Mutations in a nanobody designed against a Bilophila Gp49 family protein

The target, a Gp49 family protein from Bilophila: MSDLKTYIGVKRIQAEPQERNGKPGYRVIYGPDGYESWSPKDVFEAAYLPISRPDRLMVDDINDFINASDVHVEKRGEKSTLVEIEFPTGWKDYEVSSCVDPANYDEELGKQYALANIASRLWKTLGFVLQWADHGLKTT

The starting nanobody binder (both chains are numbered sequentially): QVQLVESGGGLVQAGGSLRLSCAASGSDISKYHMGWYRQAPGKQRELVAAISTKGRTLYADSVKGRFTLSRDNAKNTVYLQMNSLKPEDTAVYYCNVLLRFEYWGQGTQVTVSS

The predicted pose of the binder on its target:
């Protein structure tokens, strides 16, 4: 009889590019005890994104995350811009911007307005992830 | 690099009006989409109005019909006319280039009393 339980966790690591046996990959360093492994490039890049500082999110990190996302922009009716964003995790977010007078419609402004609102939420989401990766869970 | 100074805030009774100004220096703002944001105590900063390089405008639903955003490129300045003010409009108001997050002015306090 199995006693397996499901767990999730997040971690912050350090890594550098390193070829091994003619294959591109990364040398990966875990935690303060310096445990090392090697990861193939495609495996590593599916699991990790760089951050600009080890202990906090910077504006460049948010912009990089958005720039790595798939953005779809669609006019809806005479005066609305729908933005769908799919983050590198596959999670989606949506925003709609609308003008009052159709003569004020501007797709690029509507897109940037919507992305500004998405970015504000993303600060919160990624800040939560970084806090967990950096500090783990509190023990009582 | 664009430096931005907000002004025109103050204390006003509900139903009143204020006109905020955003004076820019160090760069020509005619090249940029500009936005007004606000932040109430304990809340996230939110975008309330944006104006394109061509003068087209968008507003958050909470301020549509009450706020009017304009730009005067000759004076390198953006204005936010706020009418029919409500207590819920109480916040520090900031202007910025749209999607710029790393540089903020001190903002201007708007307080609406009932």
């Amino acid at each position: 009889m199995s006693d397996l339980k499901t767990y999730i966790g997040v971690k912050r690591i350090q890594a550098e590019p390193q070829e091994r046996n003619g294959k591109p990959g990364y040398r990966v360093i875990y935690g303060p005890d310096g445990y090392e492994s090697w990861s193939p490039k495609d495996v590593f890049e599916a699991a990790y994104l760089p951050i600009s500082r080890p202990d906090r999110l910077m504006v460049d990190d948010i912009n990089d995350f958005i720039n790595a996302s798939d953005v779809h922009v669609e006019k809806r009716g005479e005066k609305s811009t729908l933005v769908e964003i799919e983050f590198p995790t596959g999670w989606k977010d949506y925003e709609v911007s609308s003008c009052v007078d159709p003569a004020n419609y501007d797709e690029e402004l509507g897109k940037q307005y919507a992305l500004a609102n998405i970015a504000s939420r993303l600060w919160k989401t990624l800040g939560f992830v970084l806090q967990w990766a950096d500090h783990g869970l509190k023990t009582t | 690099q664009v430096q931005l100074v907000e002004s025109g805030g103050g204390l006003v009774q509900a139903g009143g009006s204020l006109r905020l100004s955003c004076a820019a220096s160090g760069s020509d703002i005619s090249k940029y989409h500009m936005g007004w944001y606000r932040q109430a105590p304990g809340k996230q900063r939110e975008l309330v109005a944006a104006i394109s390089t061509k003068g087209r405008t968008l507003y958050a639903d909470s301020v549509k019909g009450r706020f009017t955003l304009s730009r005067d490129n000759a004076k390198n300045t953006v204005y936010l006319q706020m009418n029919s003010l409500k207590p819920e409009d109480t916040a520090v108001y900031y202007c910025n280039v749209l999607l710029r997050f790393e540089y903020w002015g001190q903002g201007t306090q708007v307080t609406v009393s009932s």

Every structure and outcome described here was a model's prediction, and none came from an experiment.

Round 1. Ala50 to Trp, in the binder's CDR2, was predicted to weaken binding. The alanine had rested against the target's helical Tyr113, whereas the variant could not be placed reliably on the target. A bulky indole probably did not fit where a methyl group had sufficed, and the starting design remained the running best.

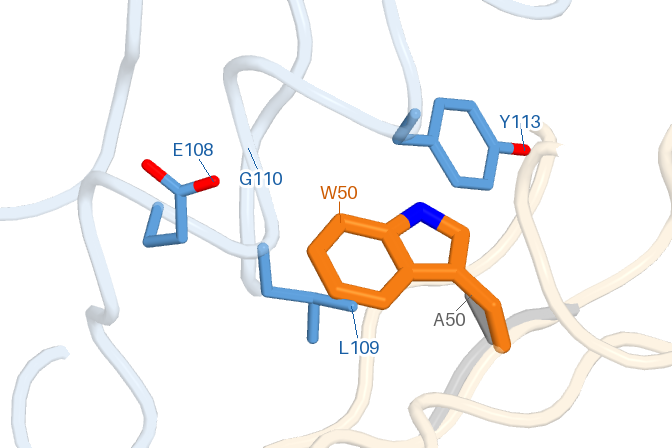
Ala50 to Trp, overlaid on the earlier pose near target Glu108, Leu109 and Tyr113, with the old side chain gray, the new one orange and target residues blue. Dashes in these pictures mark polar contacts in a single prediction; only those that persist from model to model count as bonds in the text.

Round 2. With Glu102 to Met in CDR3, the binder's predicted hold on the target tightened. The glutamate had lain against the target's Val59, which methionine only grazed, so extra contact did not explain the gain. Removing a negative charge near that hydrophobic residue and its acidic neighbor Asp60 may have helped. The variant became the running best.

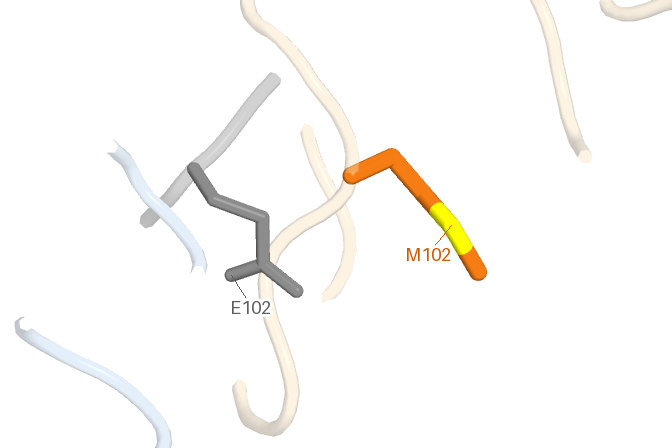
Glu102 to Met, with the old binder overlaid on the new pose and no target residue near enough to draw.

Round 3. I'd call Leu99 to Asp with Phe101 to Leu, both in CDR3, a big winner for predicted binding. Leu99 had pressed against the target's Gln112 and Leu115, while aspartate merely brushed Gln112. Leu101 kept the backbone hydrogen bond to the target's Asn63 but lay against Val59, a good nonpolar match, where phenylalanine had met Ala119. The binder's Tyr103 also gained contact with target Met58, and its His33 lost contact with Gln112. The loop may have found a better seat, though this round could not divide the credit. Both mutations were carried forward.

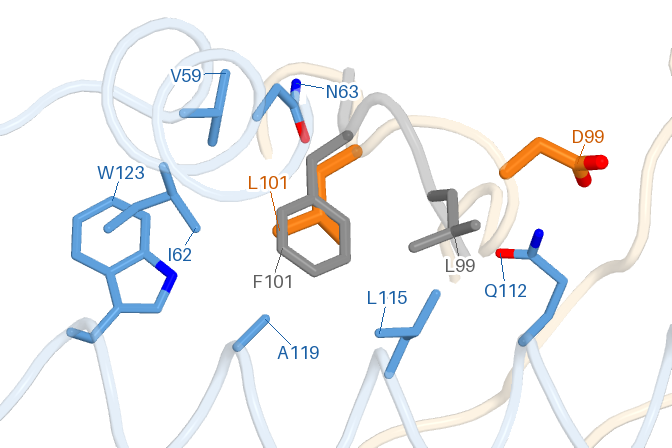
Leu99 to Asp and Phe101 to Leu, with target Val59, Asn63, Gln112, Leu115 and Ala119.

Round 4. Within the binder, Thr57 to Val in CDR2 and Arg100 to Lys in CDR3 together did little to alter predicted affinity. Thr57 had made a backbone hydrogen bond to the target's Asn104; valine only skimmed Leu109. Arg100 had formed salt bridges with the target's Asp60 and Asp64, and lysine retained just its contact with Asn63. These polar links appeared dispensable, perhaps because water competed for them. The running best stood.

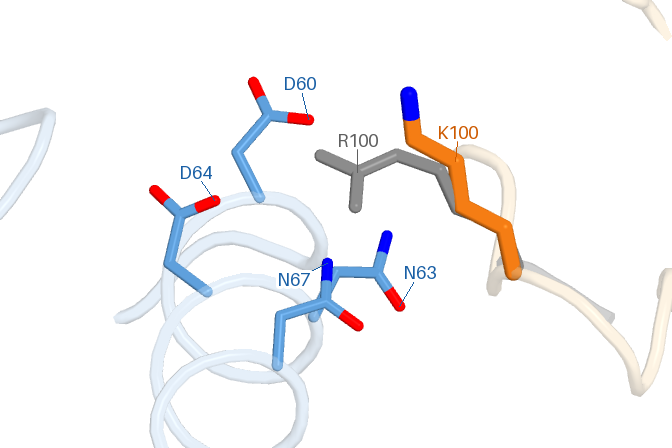
Arg100 to Lys, with target Asp60, Asn63, Asp64 and Asn67.

Round 5. Ala50 to Val with Leu58 to Gly, both in CDR2, greatly weakened predicted binding. Ala50 had met the target's Tyr113, and Leu58 had covered Cys99, Leu109 and Tyr113; the variant had no dependable binding position. Valine may have crowded the tyrosine, or glycine may have left the hydrophobic patch uncovered, or both. Neither mutation was kept.

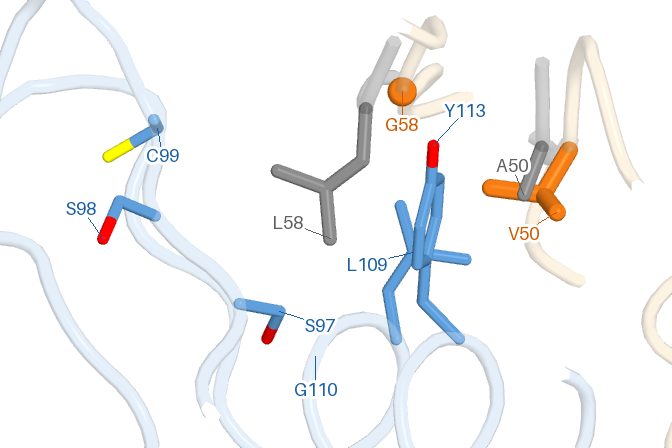
Ala50 to Val and Leu58 to Gly, with target Ser98, Cys99, Leu109 and Tyr113.

Round 6. With Ser52 to Gly and Tyr59 to Gly in CDR2, the binder's modelled hold tightened. Ser52 had hydrogen-bonded to the target's Asp106 and leaned on Leu109, which glycine scarcely reached. Binder position 59 touched the target's Tyr113 only lightly before and after. Meanwhile, the binder's His33 in CDR1 gained contacts with target Glu108 and Gln112, suggesting that a trimmer, more flexible CDR2 let it settle against that helix. Both glycines entered the running best.

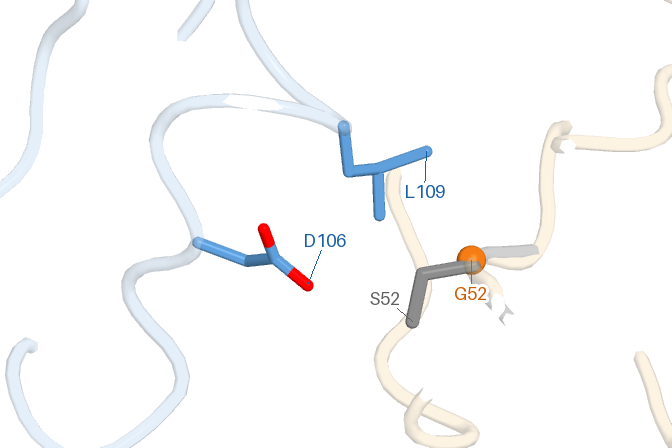
Ser52 to Gly, with target Asp106 and Leu109.

Round 7. I'd call Arg56 to Lys with Gly59 to Tyr, both in CDR2, about neutral for predicted binding. Like arginine, lysine lay along the target's Asn104 and Asp106, although its hydrogen bond went to the backbone of Ala103 instead of Tyr105. The restored tyrosine hardly met the target's Tyr113. This hinted that Gly52 had mattered more than Gly59 in the preceding round. The running best was unchanged.

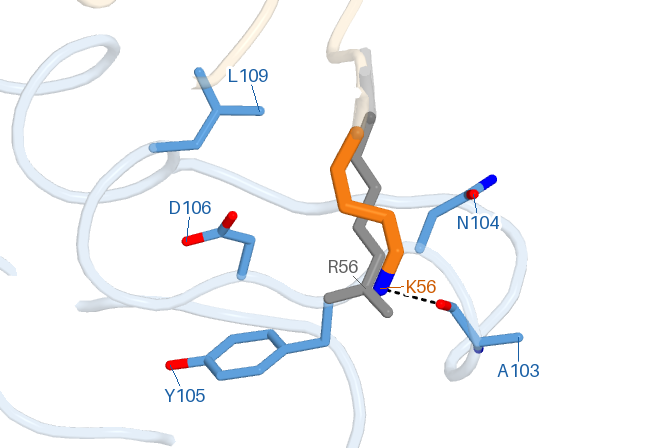
Arg56 to Lys, with target Ala103, Asn104, Tyr105 and Asp106.

Round 8. Within the binder, His33 to Phe in CDR1 and Ala50 to Phe in CDR2 together sharply decreased predicted affinity. His33 had fitted against the target's Glu108, Leu109 and Gln112, and Ala50 against Tyr113, but no trustworthy arrangement emerged for the variant. Crowding at position 50 would agree with the tryptophan and valine results, though losing histidine's polar ring could also have contributed. The pair was discarded.

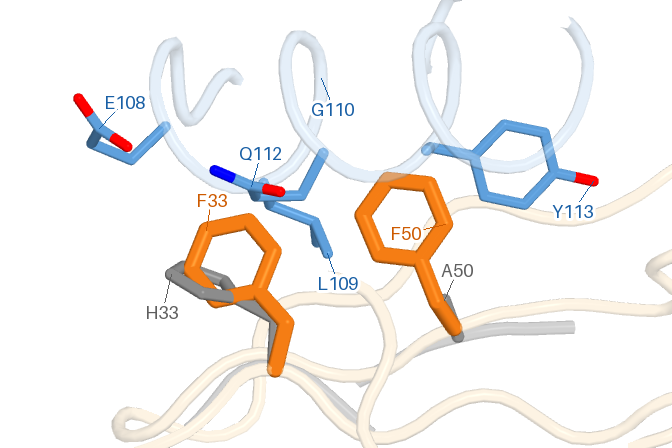
His33 to Phe and Ala50 to Phe, overlaid on the earlier pose with target Glu108, Leu109, Gln112 and Tyr113.

Round 9. Thr57 to Ile in CDR2 had essentially no effect on predicted binding. Both side chains only skimmed the target's Leu109, so the added hydrophobic bulk apparently found little to bury. The binder's Asp99 made fuller contact with the target's Gln112, without evident benefit. Threonine stayed.

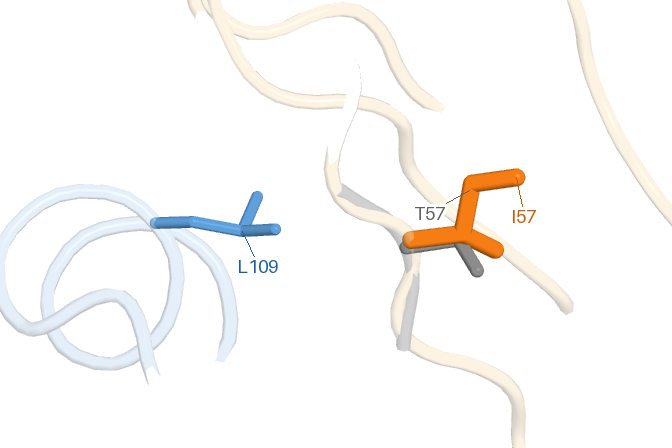
Thr57 to Ile, with target Leu109.

Round 10. With Asp99 to Asn in CDR3, the binder's computed hold loosened. Each residue made only glancing contact with the target's Gln112, so the contacts offered no explanation. Because the two are nearly the same shape, the negative charge may have mattered, perhaps by influencing the loop's conformation. Aspartate was retained.

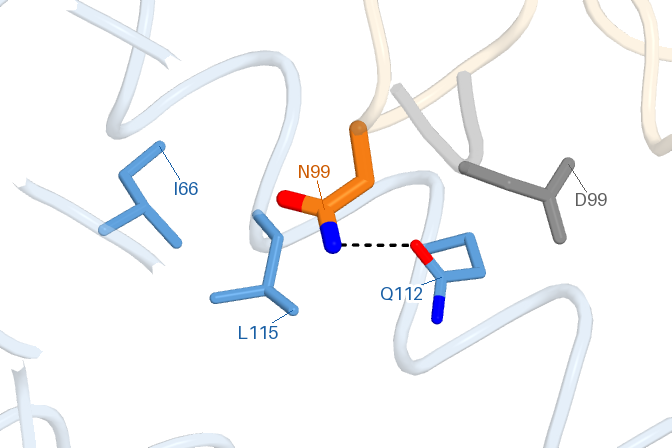
Asp99 to Asn, with target Ile66, Gln112 and Leu115.

Round 11. I'd call Arg56 to Tyr in CDR2 roughly neutral for predicted binding. Tyrosine preserved the contacts with the target's Asn104 and Asp106 but lacked the hydrogen bond to the Tyr105 backbone. Taken with the lysine variant, this suggested that covering the surface mattered more than charge or a particular bond. The running best kept arginine.

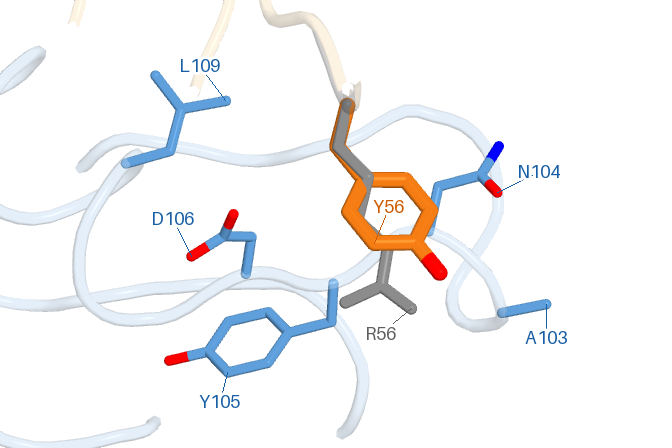
Arg56 to Tyr, with target Asn104, Tyr105 and Asp106.

Round 12. Within the binder, Ile51 to Pro in CDR2 and Leu98 to Ile in CDR3 together greatly decreased predicted affinity. Ile51 had just brushed the target's Leu109, and Leu98 had rested on Gln112; the variant's placement was uncertain. Proline, which restricts the backbone and lacks an amide hydrogen, may have distorted the start of CDR2. Isoleucine's branching close to the backbone may also have fitted poorly. Both were dropped.

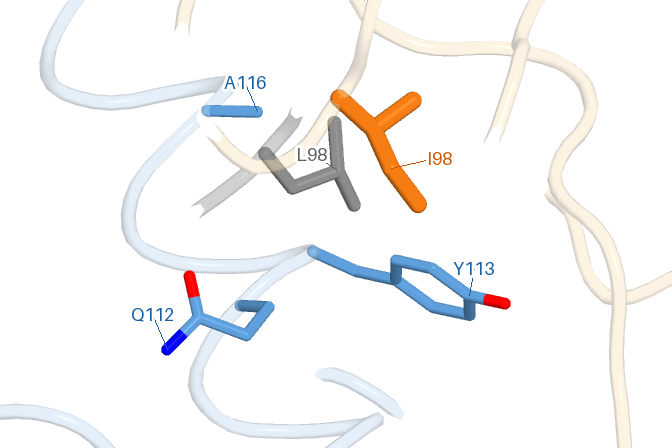
Leu98 to Ile, with target Gln112, Tyr113 and Ala116.

Round 13. Gly59 to Phe in CDR2 had no appreciable effect on predicted binding. Phenylalanine, like glycine and tyrosine, made only marginal contact with the target's Tyr113, so this side chain probably lay largely outside the interface. Glycine remained in the running best.

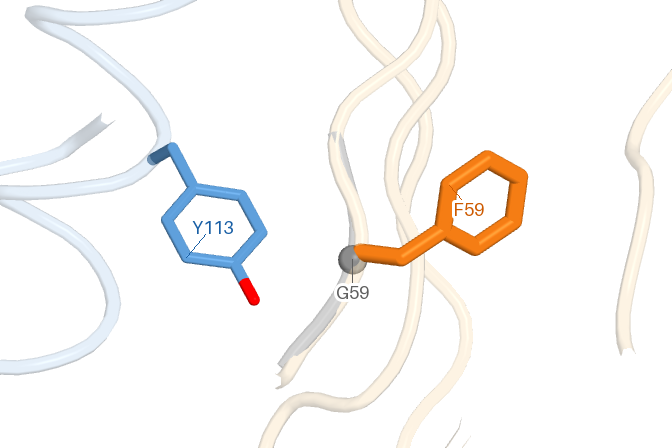
Gly59 to Phe, with target Tyr113.

Round 14. With Leu98 to Met in CDR3, the binder's predicted hold loosened. Methionine kept leucine's contact with the target's Gln112 and also reached Tyr113. Elsewhere, the binder's Gln44 gained a hydrogen bond to the backbone of target Ser120, and its Arg100 a salt bridge with Asp60, but its Leu101 came away from target Val59. That lost hydrophobic contact, or methionine's greater flexibility, may have outweighed the additions. Leucine was kept.

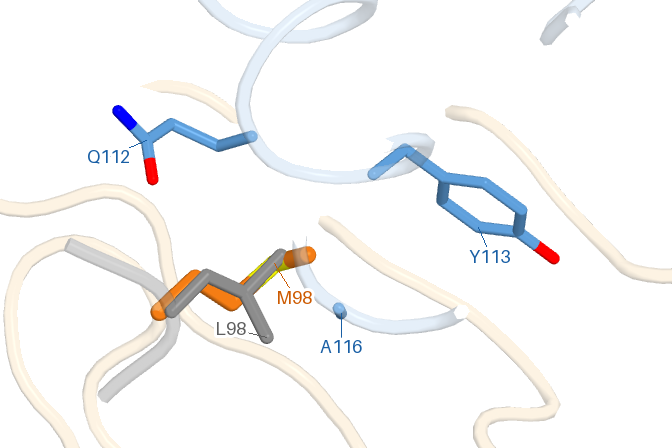
Leu98 to Met, with target Gln112, Tyr113 and Ala116.

Round 15. I'd call Asp99 to Leu, a reversion in CDR3, a heavy loser for predicted binding. Leucine lay against the target's Leu115, whereas aspartate had grazed Gln112. The binder gained a backbone hydrogen bond from Thr57 to target Asn104 and a contact from Leu98 to Tyr113. However, its Arg100 lost both Asn63 and the salt bridge with Asp64 on the target, and its Leu101 lost the backbone bond to Asn63. Reaching Leu115 seemingly drew CDR3 off that helix. This single mutation supported a real share for Asp99 in round 3's gain, and aspartate stayed.

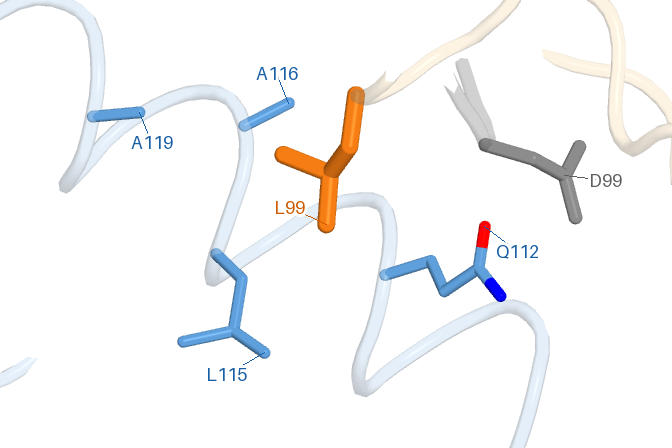
Asp99 to Leu, with the old binder overlaid on the new pose near target Gln112, Leu115, Ala116 and Ala119.

Round 16. Within the binder, Gly52 to Ser in CDR2 and Asp99 to Thr in CDR3 together steeply decreased predicted affinity. Serine pressed on the target's Leu109, which glycine had scarcely met. Threonine replaced aspartate's light touch with a hydrogen bond to target Gln112 and packing against it and Leu115. Yet the binder's Arg100 lost its salt bridge with target Asp64, and its Tyr103 lost a hydrogen bond to Asp60. The shift resembled that with leucine at position 99, although the serine could have shared the blame. Neither mutation was carried forward.

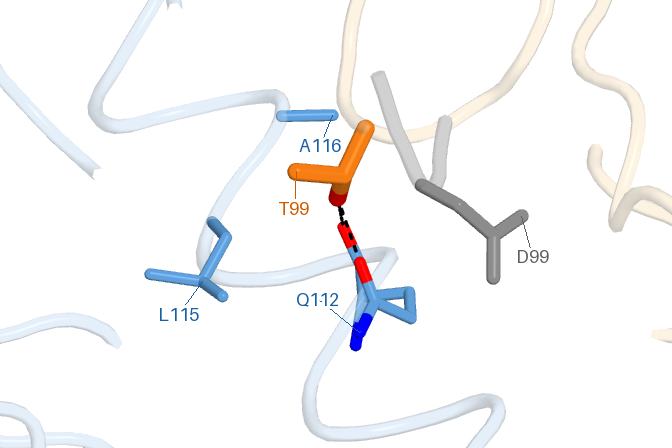
Asp99 to Thr, with target Gln112, Leu115 and Ala116.

The best design overall was that of round 6, carrying Ser52 to Gly, Tyr59 to Gly, Leu99 to Asp, Phe101 to Leu and Glu102 to Met. It was predicted to bind far better than the starting nanobody, with a confidently modelled interface.

Its sequence: QVQLVESGGGLVQAGGSLRLSCAASGSDISKYHMGWYRQAPGKQRELVAAIGTKGRTLGADSVKGRFTLSRDNAKNTVYLQMNSLKPEDTAVYYCNVLDRLMYWGQGTQVTVSS

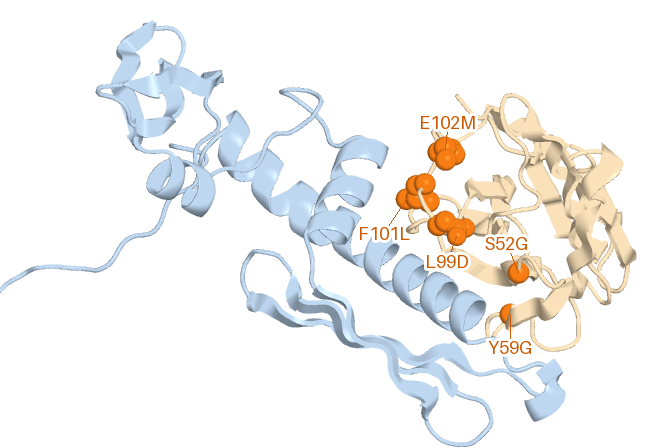
The whole final complex, with the target pale blue, the binder pale orange and side chains that differ from the start as orange spheres.

The predictions favored a binder that engaged two helical patches on the target. At the first, around Leu109, Gln112 and Tyr113, they favored close packing by the binder's His33, Leu47, Leu58 and Leu98, with a small alanine at 50, probably glycine at 52, and a backbone hydrogen bond from Ala60 to the tyrosine. At the second, around the target's Val59, Asp60, Asn63 and Asp64, the best design offered Leu101 and Tyr103 for packing and hydrogen bonds, and Arg100 for a salt bridge, though lysine appeared tolerable there. Aspartate at binder position 99 and methionine rather than glutamate at 102 were preferred despite making little contact. Binder position 56 accepted several large side chains, and 57 and 59 were permissive.

The predictions argued against enlarging the binder's Ala50, replacing its Asp99 with a neutral residue or lengthening its Leu98. Proline at 51 and glycine at 58 were suspect, though each was tried only in a pair. Added contacts at the first patch were not favored when they came with losses at the second.